A minibinder against Rotaria kinesin light chain

The chemical problem at this site on kinesin light chain from Rotaria is that greasy and charged side chains share one largely helical surface. Isoleucine, valine and methionine lie among threonines and aspartates, so a binder has to cover nonpolar groups without stranding their polar neighbours away from water.

The target sequence, which may be one domain of the protein: MLHERHPNQATTCSDIGDVHRLMGDYKKAIAFHQKALNIQENIESNPLECATTYTNLGETYREMKDYSTALTYLKKGLQIRENKLPKNHPDLAVMYHALAKLYLATHEYSMVMKNIQQAVEIAQEKLPSNHPHFSAYKETFEEIRKKL

The starting design, a minibinder of 94 residues: MKLEAVKEAFAELANLFKKYIGEEKLTKGMPIILARHFLYYLNKGILTKEEAKEFHKLIKKGYRELFEKLGDKKAAKEFEKIFDKEFEKILKSV

Predicted structure:
């Protein structure tokens, strides 16, 4: 019982979940991310830790093509980060990019443009031009341009 | 013992890596995941910078040995390059 509520255990579960997601084992990825979330909620950890877990769940469900569940989790993560972080924080750009990828998968192209433009604006202000996140945002931006 | 829990967490990740050894996505992704794990420990004060540097060396050696058993020196170099880069970024950020 105490071990399931320890902060280290939640982070380890989250990382194990990410390995399983990378390897396409989405069932295990969800199980480990949900375990991390349960630990975080039971110990009332920093809301930003929960936001990270919500983002991981959202990304996992998007890769599974469960887009409605993905949207629910990504919006929960975004809400927490918007409440806790400055408007131009790089972690918000991560959220906007995650949402852009989701809306791209659901062909909601106006929402893709809205979200990716926000991610790029933050990256241009806060990140060096060679940052891996900036490259990822540009790639998503070019992908939507091809669809329009 | 705090350091034993840290060792157990990294060992669990290493065992999972062994199950998927040879997968390109994991070769590139695991060092990023490991670095994020270090950032958590440093921010929470679970590890000092000096302890994190010692674990970084030990973990790197362990993964090198896994790649050597496969004979995949190219993957080992890629893993270590990413791991060193991300770890140094984290040390500077704290």
């Amino acid at each position: 019982m105490l071990h399931e509520r320890h902060p280290n255990q939640a982070t380890t579960c989250s990382d194990i979940g990410d390995v399983h997601r990378l390897m396409g084992d989405y069932k295990k990825a969800i199980a480990f991310h949900q375990k991390a979330l349960n630990i975080q909620e039971n110990i009332e950890s920093n809301p930003l830790e929960c936001a990270t877990t919500y983002t991981n769940l959202g990304e996992t469900y998007r890769e599974m093509k469960d887009y409605s569940t993905a949207l629910t989790y990504l919006k929960k993560g975004l809400q927490i980060r918007e409440n806790k972080l400055p408007k131009n924080h790089p972690d918000l750009a991560v959220m906007y990019h995650a949402l852009a990828k989701l809306y791209l998968a659901t062909h909601e192209y106006s929402m893709v443009m809205k979200n990716i433009q926000q991610a790029v604006e933050i990256a241009q202000e806060k990140l060096p031009s060679n940052h891996p996140h900036f490259s990822a945002y540009k790639e998503t931006f070019e992908e939507i341009r091809k669809k329009l | 013992m705090k350091l034993e829990a840290v060792k157990e967490a990294f060992a669990e990740l290493a065992n999972l890596f062994k199950k998927y050894i040879g997968e390109e996505k994991l070769t590139k992704g695991m060092p990023i995941i490991l670095a994020r794990h270090f950032l958590y420990y440093l921010n929470k004060g679970i590890l000092t910078k000096e302890e994190a540097k010692e674990f970084h060396k030990l973990i790197k050696k362990g993964y090198r040995e896994l790649f050597e058993k496969l004979g995949d020196k190219k993957a080992a170099k890629e893993f270590e390059k990413i791991f060193d880069k991300e770890f140094e970024k984290i040390l500077k950020s704290v």

All structures and effects on binding here are computed, and none has been checked by experiment.

The binder starts with two helices against the target. From helix 1, A9, E12, L13, L16 and Y20 follow a strip formed by target T12, D15, I16, V19, H20 and M23. From helix 2, L26 and M30 help cover target V19, while I33, R36 and H37 gather around target D15. Further along, the binder's Y40, Y41 and K44 reach target T11, N8 and E49, respectively. Each variant is made from the best design so far, and substitutions always refer to the binder.

Carrying A5→E, the complex appears about as stable in the model as the starting design. This helix 1 alanine has no lasting contact, whereas the glutamate reaches far enough to hydrogen bond with target H6. The bond may do little more than replace bonds to water, and the substitution is not kept.

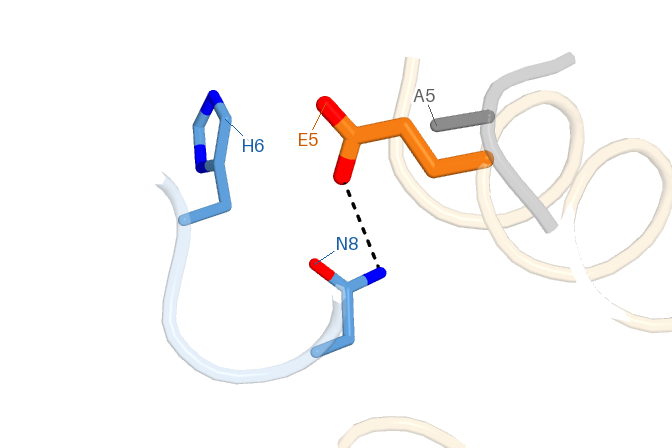
A5→E near target H6 and N8, with the old side chain gray, the new one orange and target residues blue. Dashes in these pictures mark polar contacts in a single prediction; the text follows the consensus of the predictions, so the two can differ.

After I32→K, the binder is predicted to gain affinity over the starting design. Neither side chain at this helix 2 position engages the target, and the binder's Y40 loses its hydrogen bond to the backbone of target P7, so the contacts do not explain the gain. Lysine may simply suit an exposed position better. This variant becomes the best design so far.

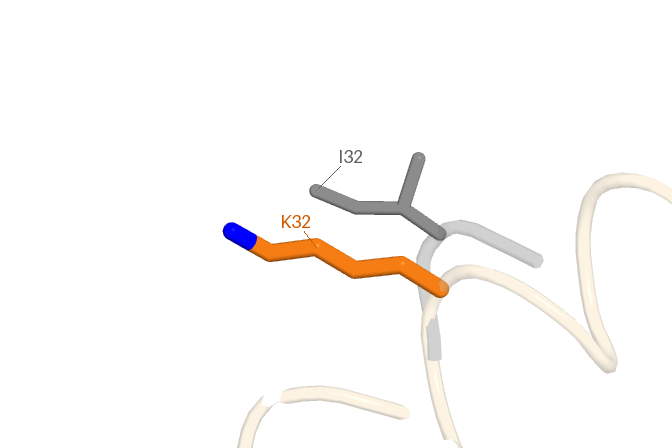
I32→K, with no target residue near enough to be drawn.

With L13→R, the prediction is far worse than for the best design so far. The leucine, on helix 1, rests against target D15 and I16, and the arginine variant cannot be placed reliably. One might expect arginine to pair with the aspartate, but losing nonpolar packing and fitting a long, charged group into the interface probably cost too much. The leucine stays.

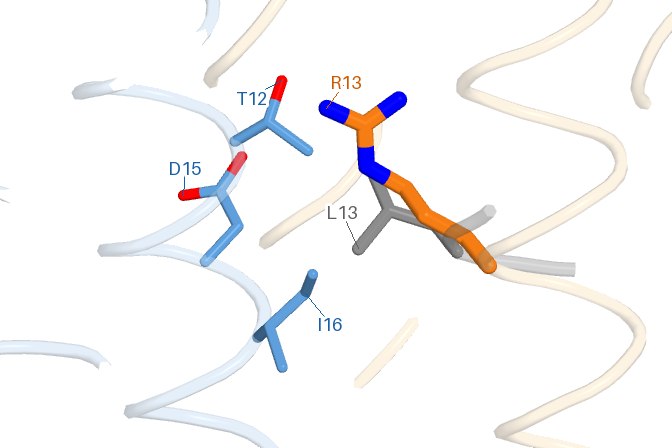
L13→R laid onto the earlier design's pose, with target T12, D15 and I16.

The model says E12→A leaves the strength of the interface about the same. The helix 1 glutamate lies against target I16, and alanine gives up that contact, which therefore seems to contribute little. The design retains E12.

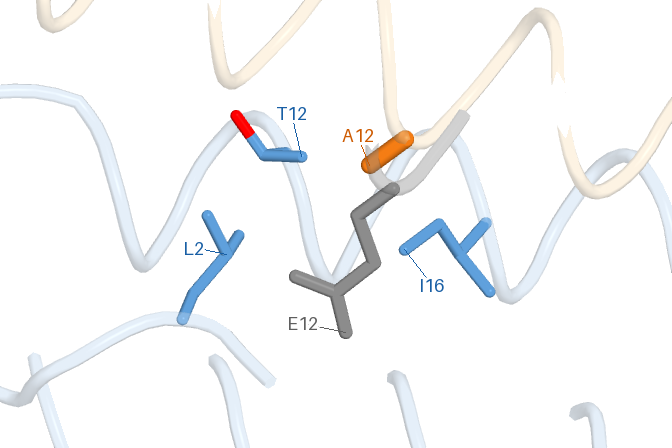
E12→A with target L2, T12 and I16.

Carrying L16→A, the modelled complex appears more stable than the best design so far. The leucine on helix 1 touches target I16 and V19, while the alanine keeps only V19, and the binder's E12 also comes away from target I16. Lost contacts are no explanation for a gain, though a smaller side chain might let the helices settle together with less strain. A16 is carried forward with K32.

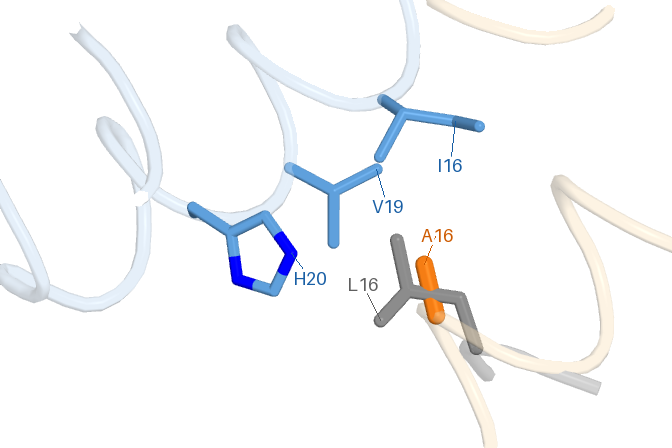
L16→A with target I16, V19 and H20.

After E8→L/F17→L/E23→K/M30→Q, the binder is expected to suffer a large loss in affinity. Beforehand, E8 on helix 1 has no regular partner, F17 grazes target V19, E23 in the loop lies against target M23, and M30 on helix 2 covers target V19. The variant has no trustworthy binding arrangement. A polar glutamine beside the valine is a plausible culprit, but the four effects cannot be separated, and none of the substitutions is kept.

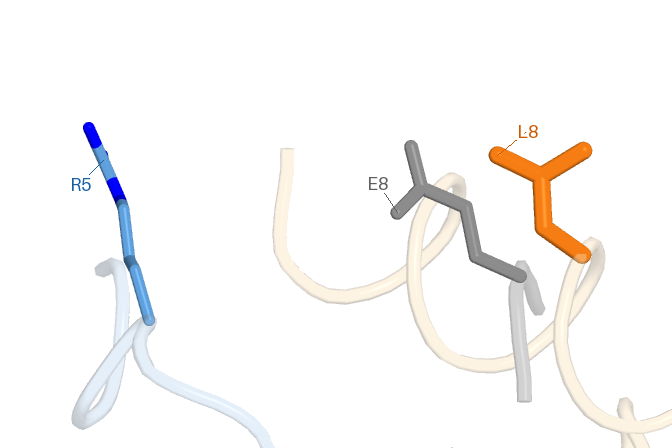
E8→L with target R5.

Set against the best design so far, A9→R/K19→R/L26→R/Y41→R is computed to be far worse. On helix 1, A9 sits against target T12 and K19 is near the like charge of target K28. On helix 2, L26 covers target V19 and M23, and Y41 brushes target T12. With the arginines in place, it is uncertain how the binder sits at all. Added bulk and charge could interfere at several of these spots, and the set is dropped.

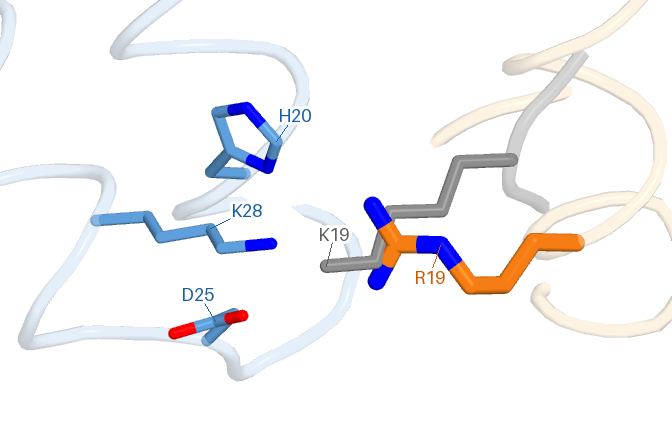
K19→R laid onto the earlier design's pose, with target H20, D25 and K28.

The model says A9→V greatly weakens the interface. Alanine fits against target T12, and valine alone is enough to leave the complex without a dependable geometry. The likely reading is that helix 1 passes too close to the target here to admit a branched side chain. The alanine remains.

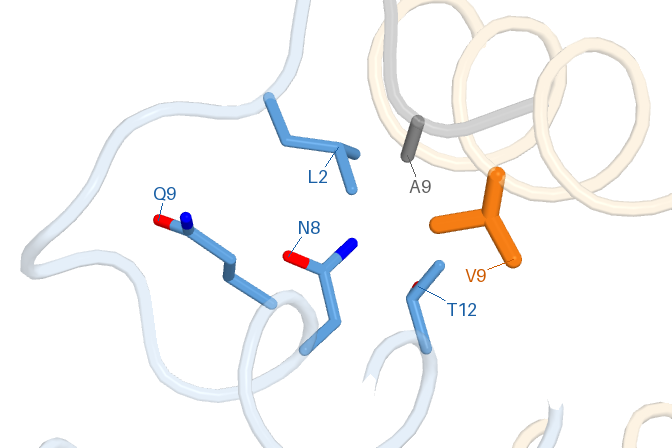
A9→V with target L2, N8, Q9 and T12.

Carrying A9→G/N15→D/K19→E/A76→L, the complex is predicted to be more stable than the best design so far. The clearest change is at binder position 19, where a lysine close to target K28 becomes a glutamate that forms a salt bridge with it. Glycine only skims target T12, where alanine was packed, and the binder's L26 loosens from target V19. Positions 15 on helix 1 and 76 on helix 4 make no persistent contact before or after. Turning repulsion into attraction is an appealing explanation, but this variant does not isolate it. All four substitutions go forward.

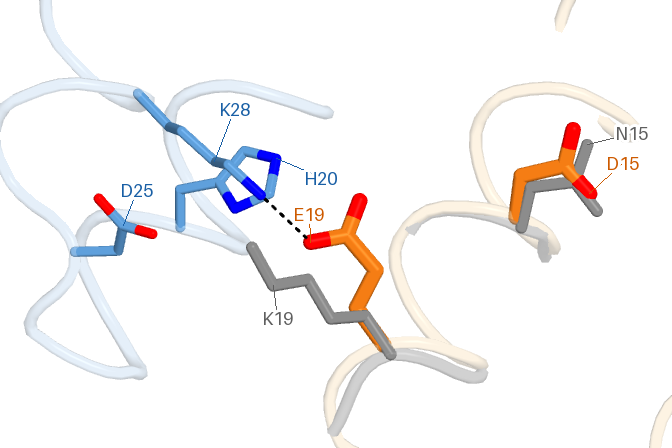
K19→E and N15→D with target H20, D25 and K28.

After H37→R, the binder is predicted to lose affinity. The helix 2 histidine lies across target T11 and T12 and hydrogen bonds to target D15. Arginine keeps the contact with T11 and forms a salt bridge with D15, but lets go of T12. The compact ring seems to fit this spot in a way that added charge cannot replace, so H37 stays.

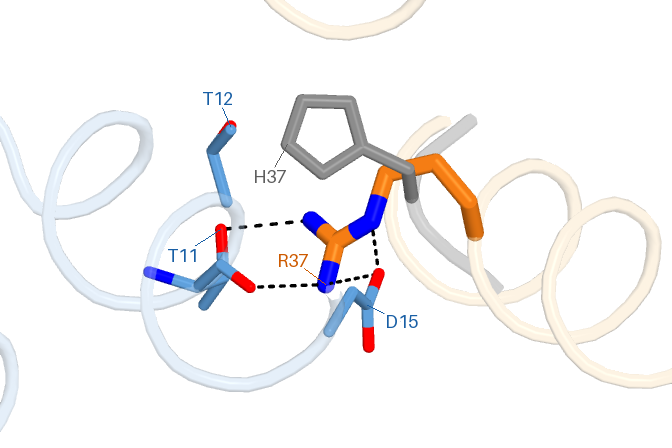
H37→R with target T11, T12 and D15.

For L13→V, the computed result is far worse than the best design so far. Where leucine is well seated on target D15 and I16, valine makes only glancing contact with those two and with target T12. Taken with the arginine variant, this suggests that the position needs leucine's reach and shape as well as its nonpolar character. The valine is discarded.

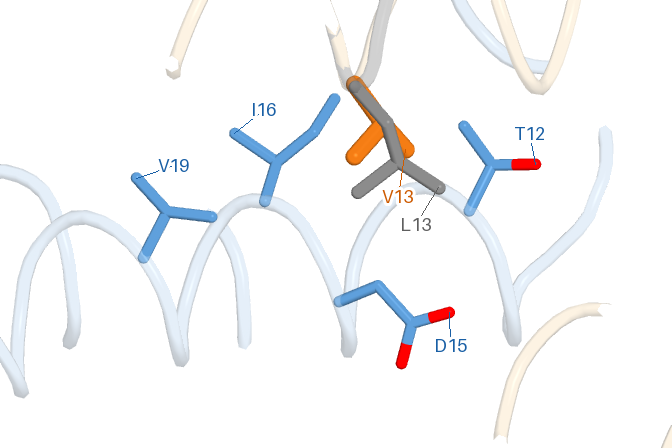
L13→V with target T12, D15, I16 and V19.

According to the model, Y20→E weakens the interface severely. This helix 1 tyrosine spreads over target V19, H20 and M23 and also hydrogen bonds to the histidine. The glutamate variant finds no convincing placement, presumably because it removes a broad aromatic surface and brings a charge to a largely nonpolar patch. Y20 is retained.

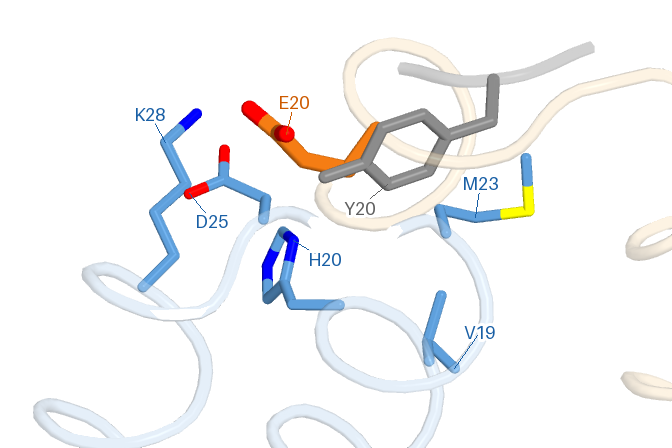
Y20→E laid onto the earlier design's pose, with target V19, H20, M23, D25 and K28.

Carrying E78→I, the modelled complex appears about as stable as the best design so far. The position is on helix 4, and neither side chain reaches the target. The binder's L26 regains its contact with target V19 to no evident benefit, and the substitution is not adopted.

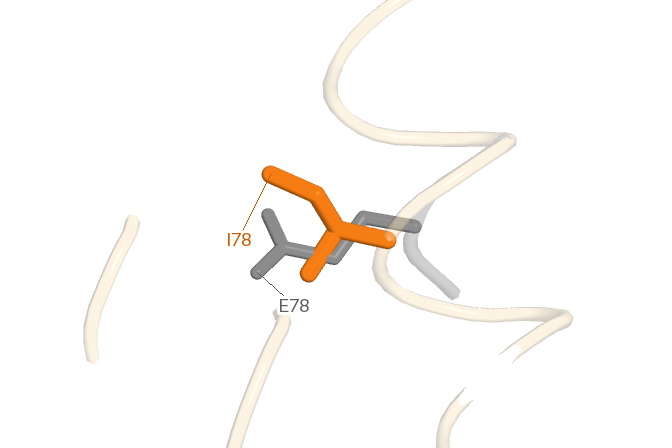
E78→I, with no target residue near enough to be drawn.

After E19→K/E23→N/G29→A/K44→S, predicted affinity is roughly level with the best design so far. Two salt bridges disappear: position 19 again sets a lysine near target K28, and serine at 44 no longer reaches target E49. Asparagine at 23 maintains the contact with target M23, and alanine at 29 on helix 2 brushes target L22 as glycine does. The binder's L26 picks up target V19, while its I33 comes off target D18 and V19. Either the salt bridges are worth little or the other changes compensate, which is reason for caution in crediting E19 with the earlier gain. The design is unchanged.

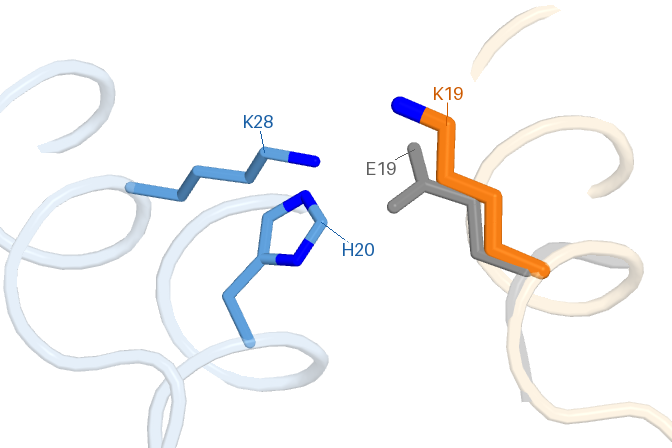
E19→K with target H20 and K28.

The variant K2→R/E12→I/E19→I/Y40→D comes out far worse in the prediction. Position 2 on helix 1 stays clear of the target. Isoleucine at 12 adds target I16 to the existing contact with target T12, while isoleucine at 19 trades the bridge to target K28 for a light touch on target H20. On helix 2, Y40 covers target N8 and T11, whereas aspartate holds only T11, albeit with a new hydrogen bond. Since the previous variant tolerates losing the bridge, suspicion falls on the missing ring, though that change is not tested alone. None of these is kept.

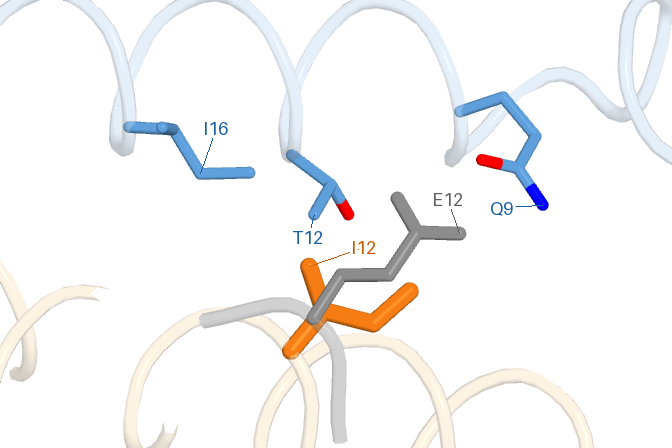
E12→I with target Q9, T12 and I16.

The model says K2→T/E12→L/E23→R/L26→F weakens the interface. Position 2 still makes no contact, and arginine at 23 lies against target M23 as glutamate does. Leucine at 12 extends from target T12 to R5 and P7, and phenylalanine at 26 presses on target V19 and M23, which the leucine there only grazes. Meanwhile the binder's A16 loses target V19. The added bulk may displace a closer fit nearby, but no single substitution can be blamed, and the variant is set aside.

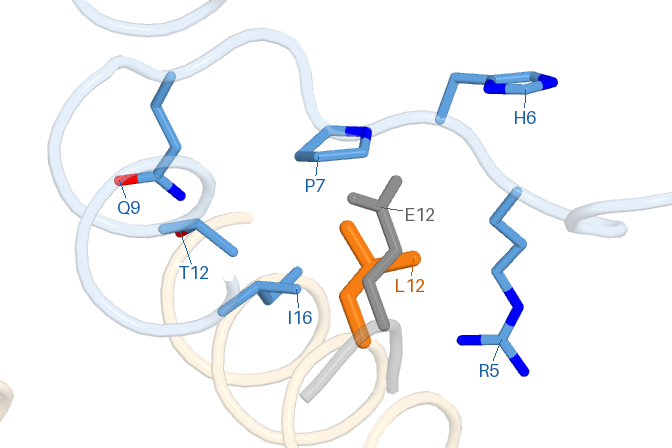
E12→L with target R5, H6, P7, Q9, T12 and I16.

Carrying A5→Q/E12→L/L26→W/I33→K, the complex appears far less stable in the model than the best design so far. Positions 5 and 12 keep much the same contacts, with target N8 and T12 respectively. Lysine at 33 forms salt bridges with target D15 and D18 but gives up the isoleucine's hold on target V19, and tryptophan at 26 scarcely meets target M23. The binder's A16 and M30 also lose target V19, its E23 loses target M23, and its E19 approaches the like charge of target D25. New contacts from binder F17 to target V19 and from binder H37 to target D15 apparently do not make up for this. Disrupted nonpolar packing is a likely cause, and the substitutions are not taken up.

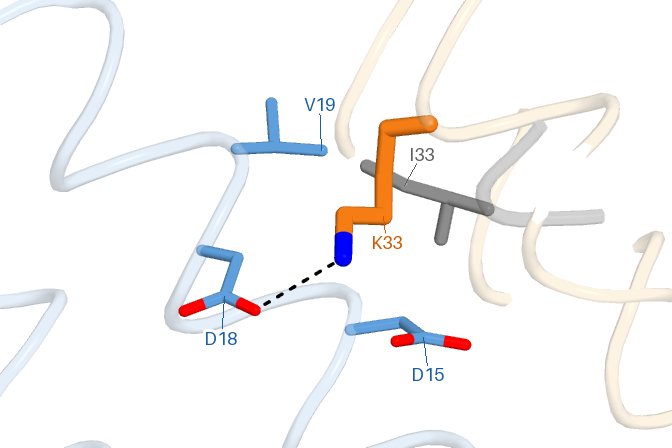
I33→K with target D15, D18 and V19.

The best design overall carries A9→G/N15→D/L16→A/K19→E/I32→K/A76→L. It is predicted to bind far better than the starting design, and its interface is modelled with confidence.

Its sequence: MKLEAVKEGFAELADAFKEYIGEEKLTKGMPKILARHFLYYLNKGILTKEEAKEFHKLIKKGYRELFEKLGDKKALKEFEKIFDKEFEKILKSV

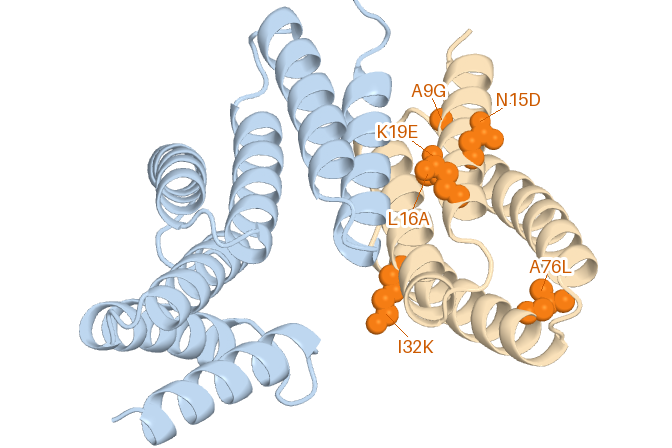
The whole final complex, with the target pale blue, the binder pale orange and the side chains that differ from the start as orange spheres.

What the predictions favor against this target is a close fit over its I16, V19 and M23, with polar partners for the adjacent aspartates. Single substitutions give the clearest support to three binder residues: leucine at 13 against target D15 and I16, tyrosine at 20 over target V19, H20 and M23, and histidine at 37 across target T11, T12 and D15. Helix 1 also does best with small residues between its anchors, glycine or alanine at 9 and alanine at 16. Away from the contact surface, lysine is favored over isoleucine at binder position 32.

The binder's nonpolar M30 and I33 and aromatic Y40 look worth keeping, although they are only ever changed in company. Its R36 pairs with target D15 and D18 in both the starting and final designs but is never varied. The outlying salt bridges, from binder E19 to target K28 and from binder K44 to target E49, appear negotiable. The predictions argue against enlarging position 9, shortening 13, putting charge at 13 or 20 and, less certainly, placing bulky residues at 26. In these models, a salt bridge to the target's aspartates does not repay the packing given up to make it.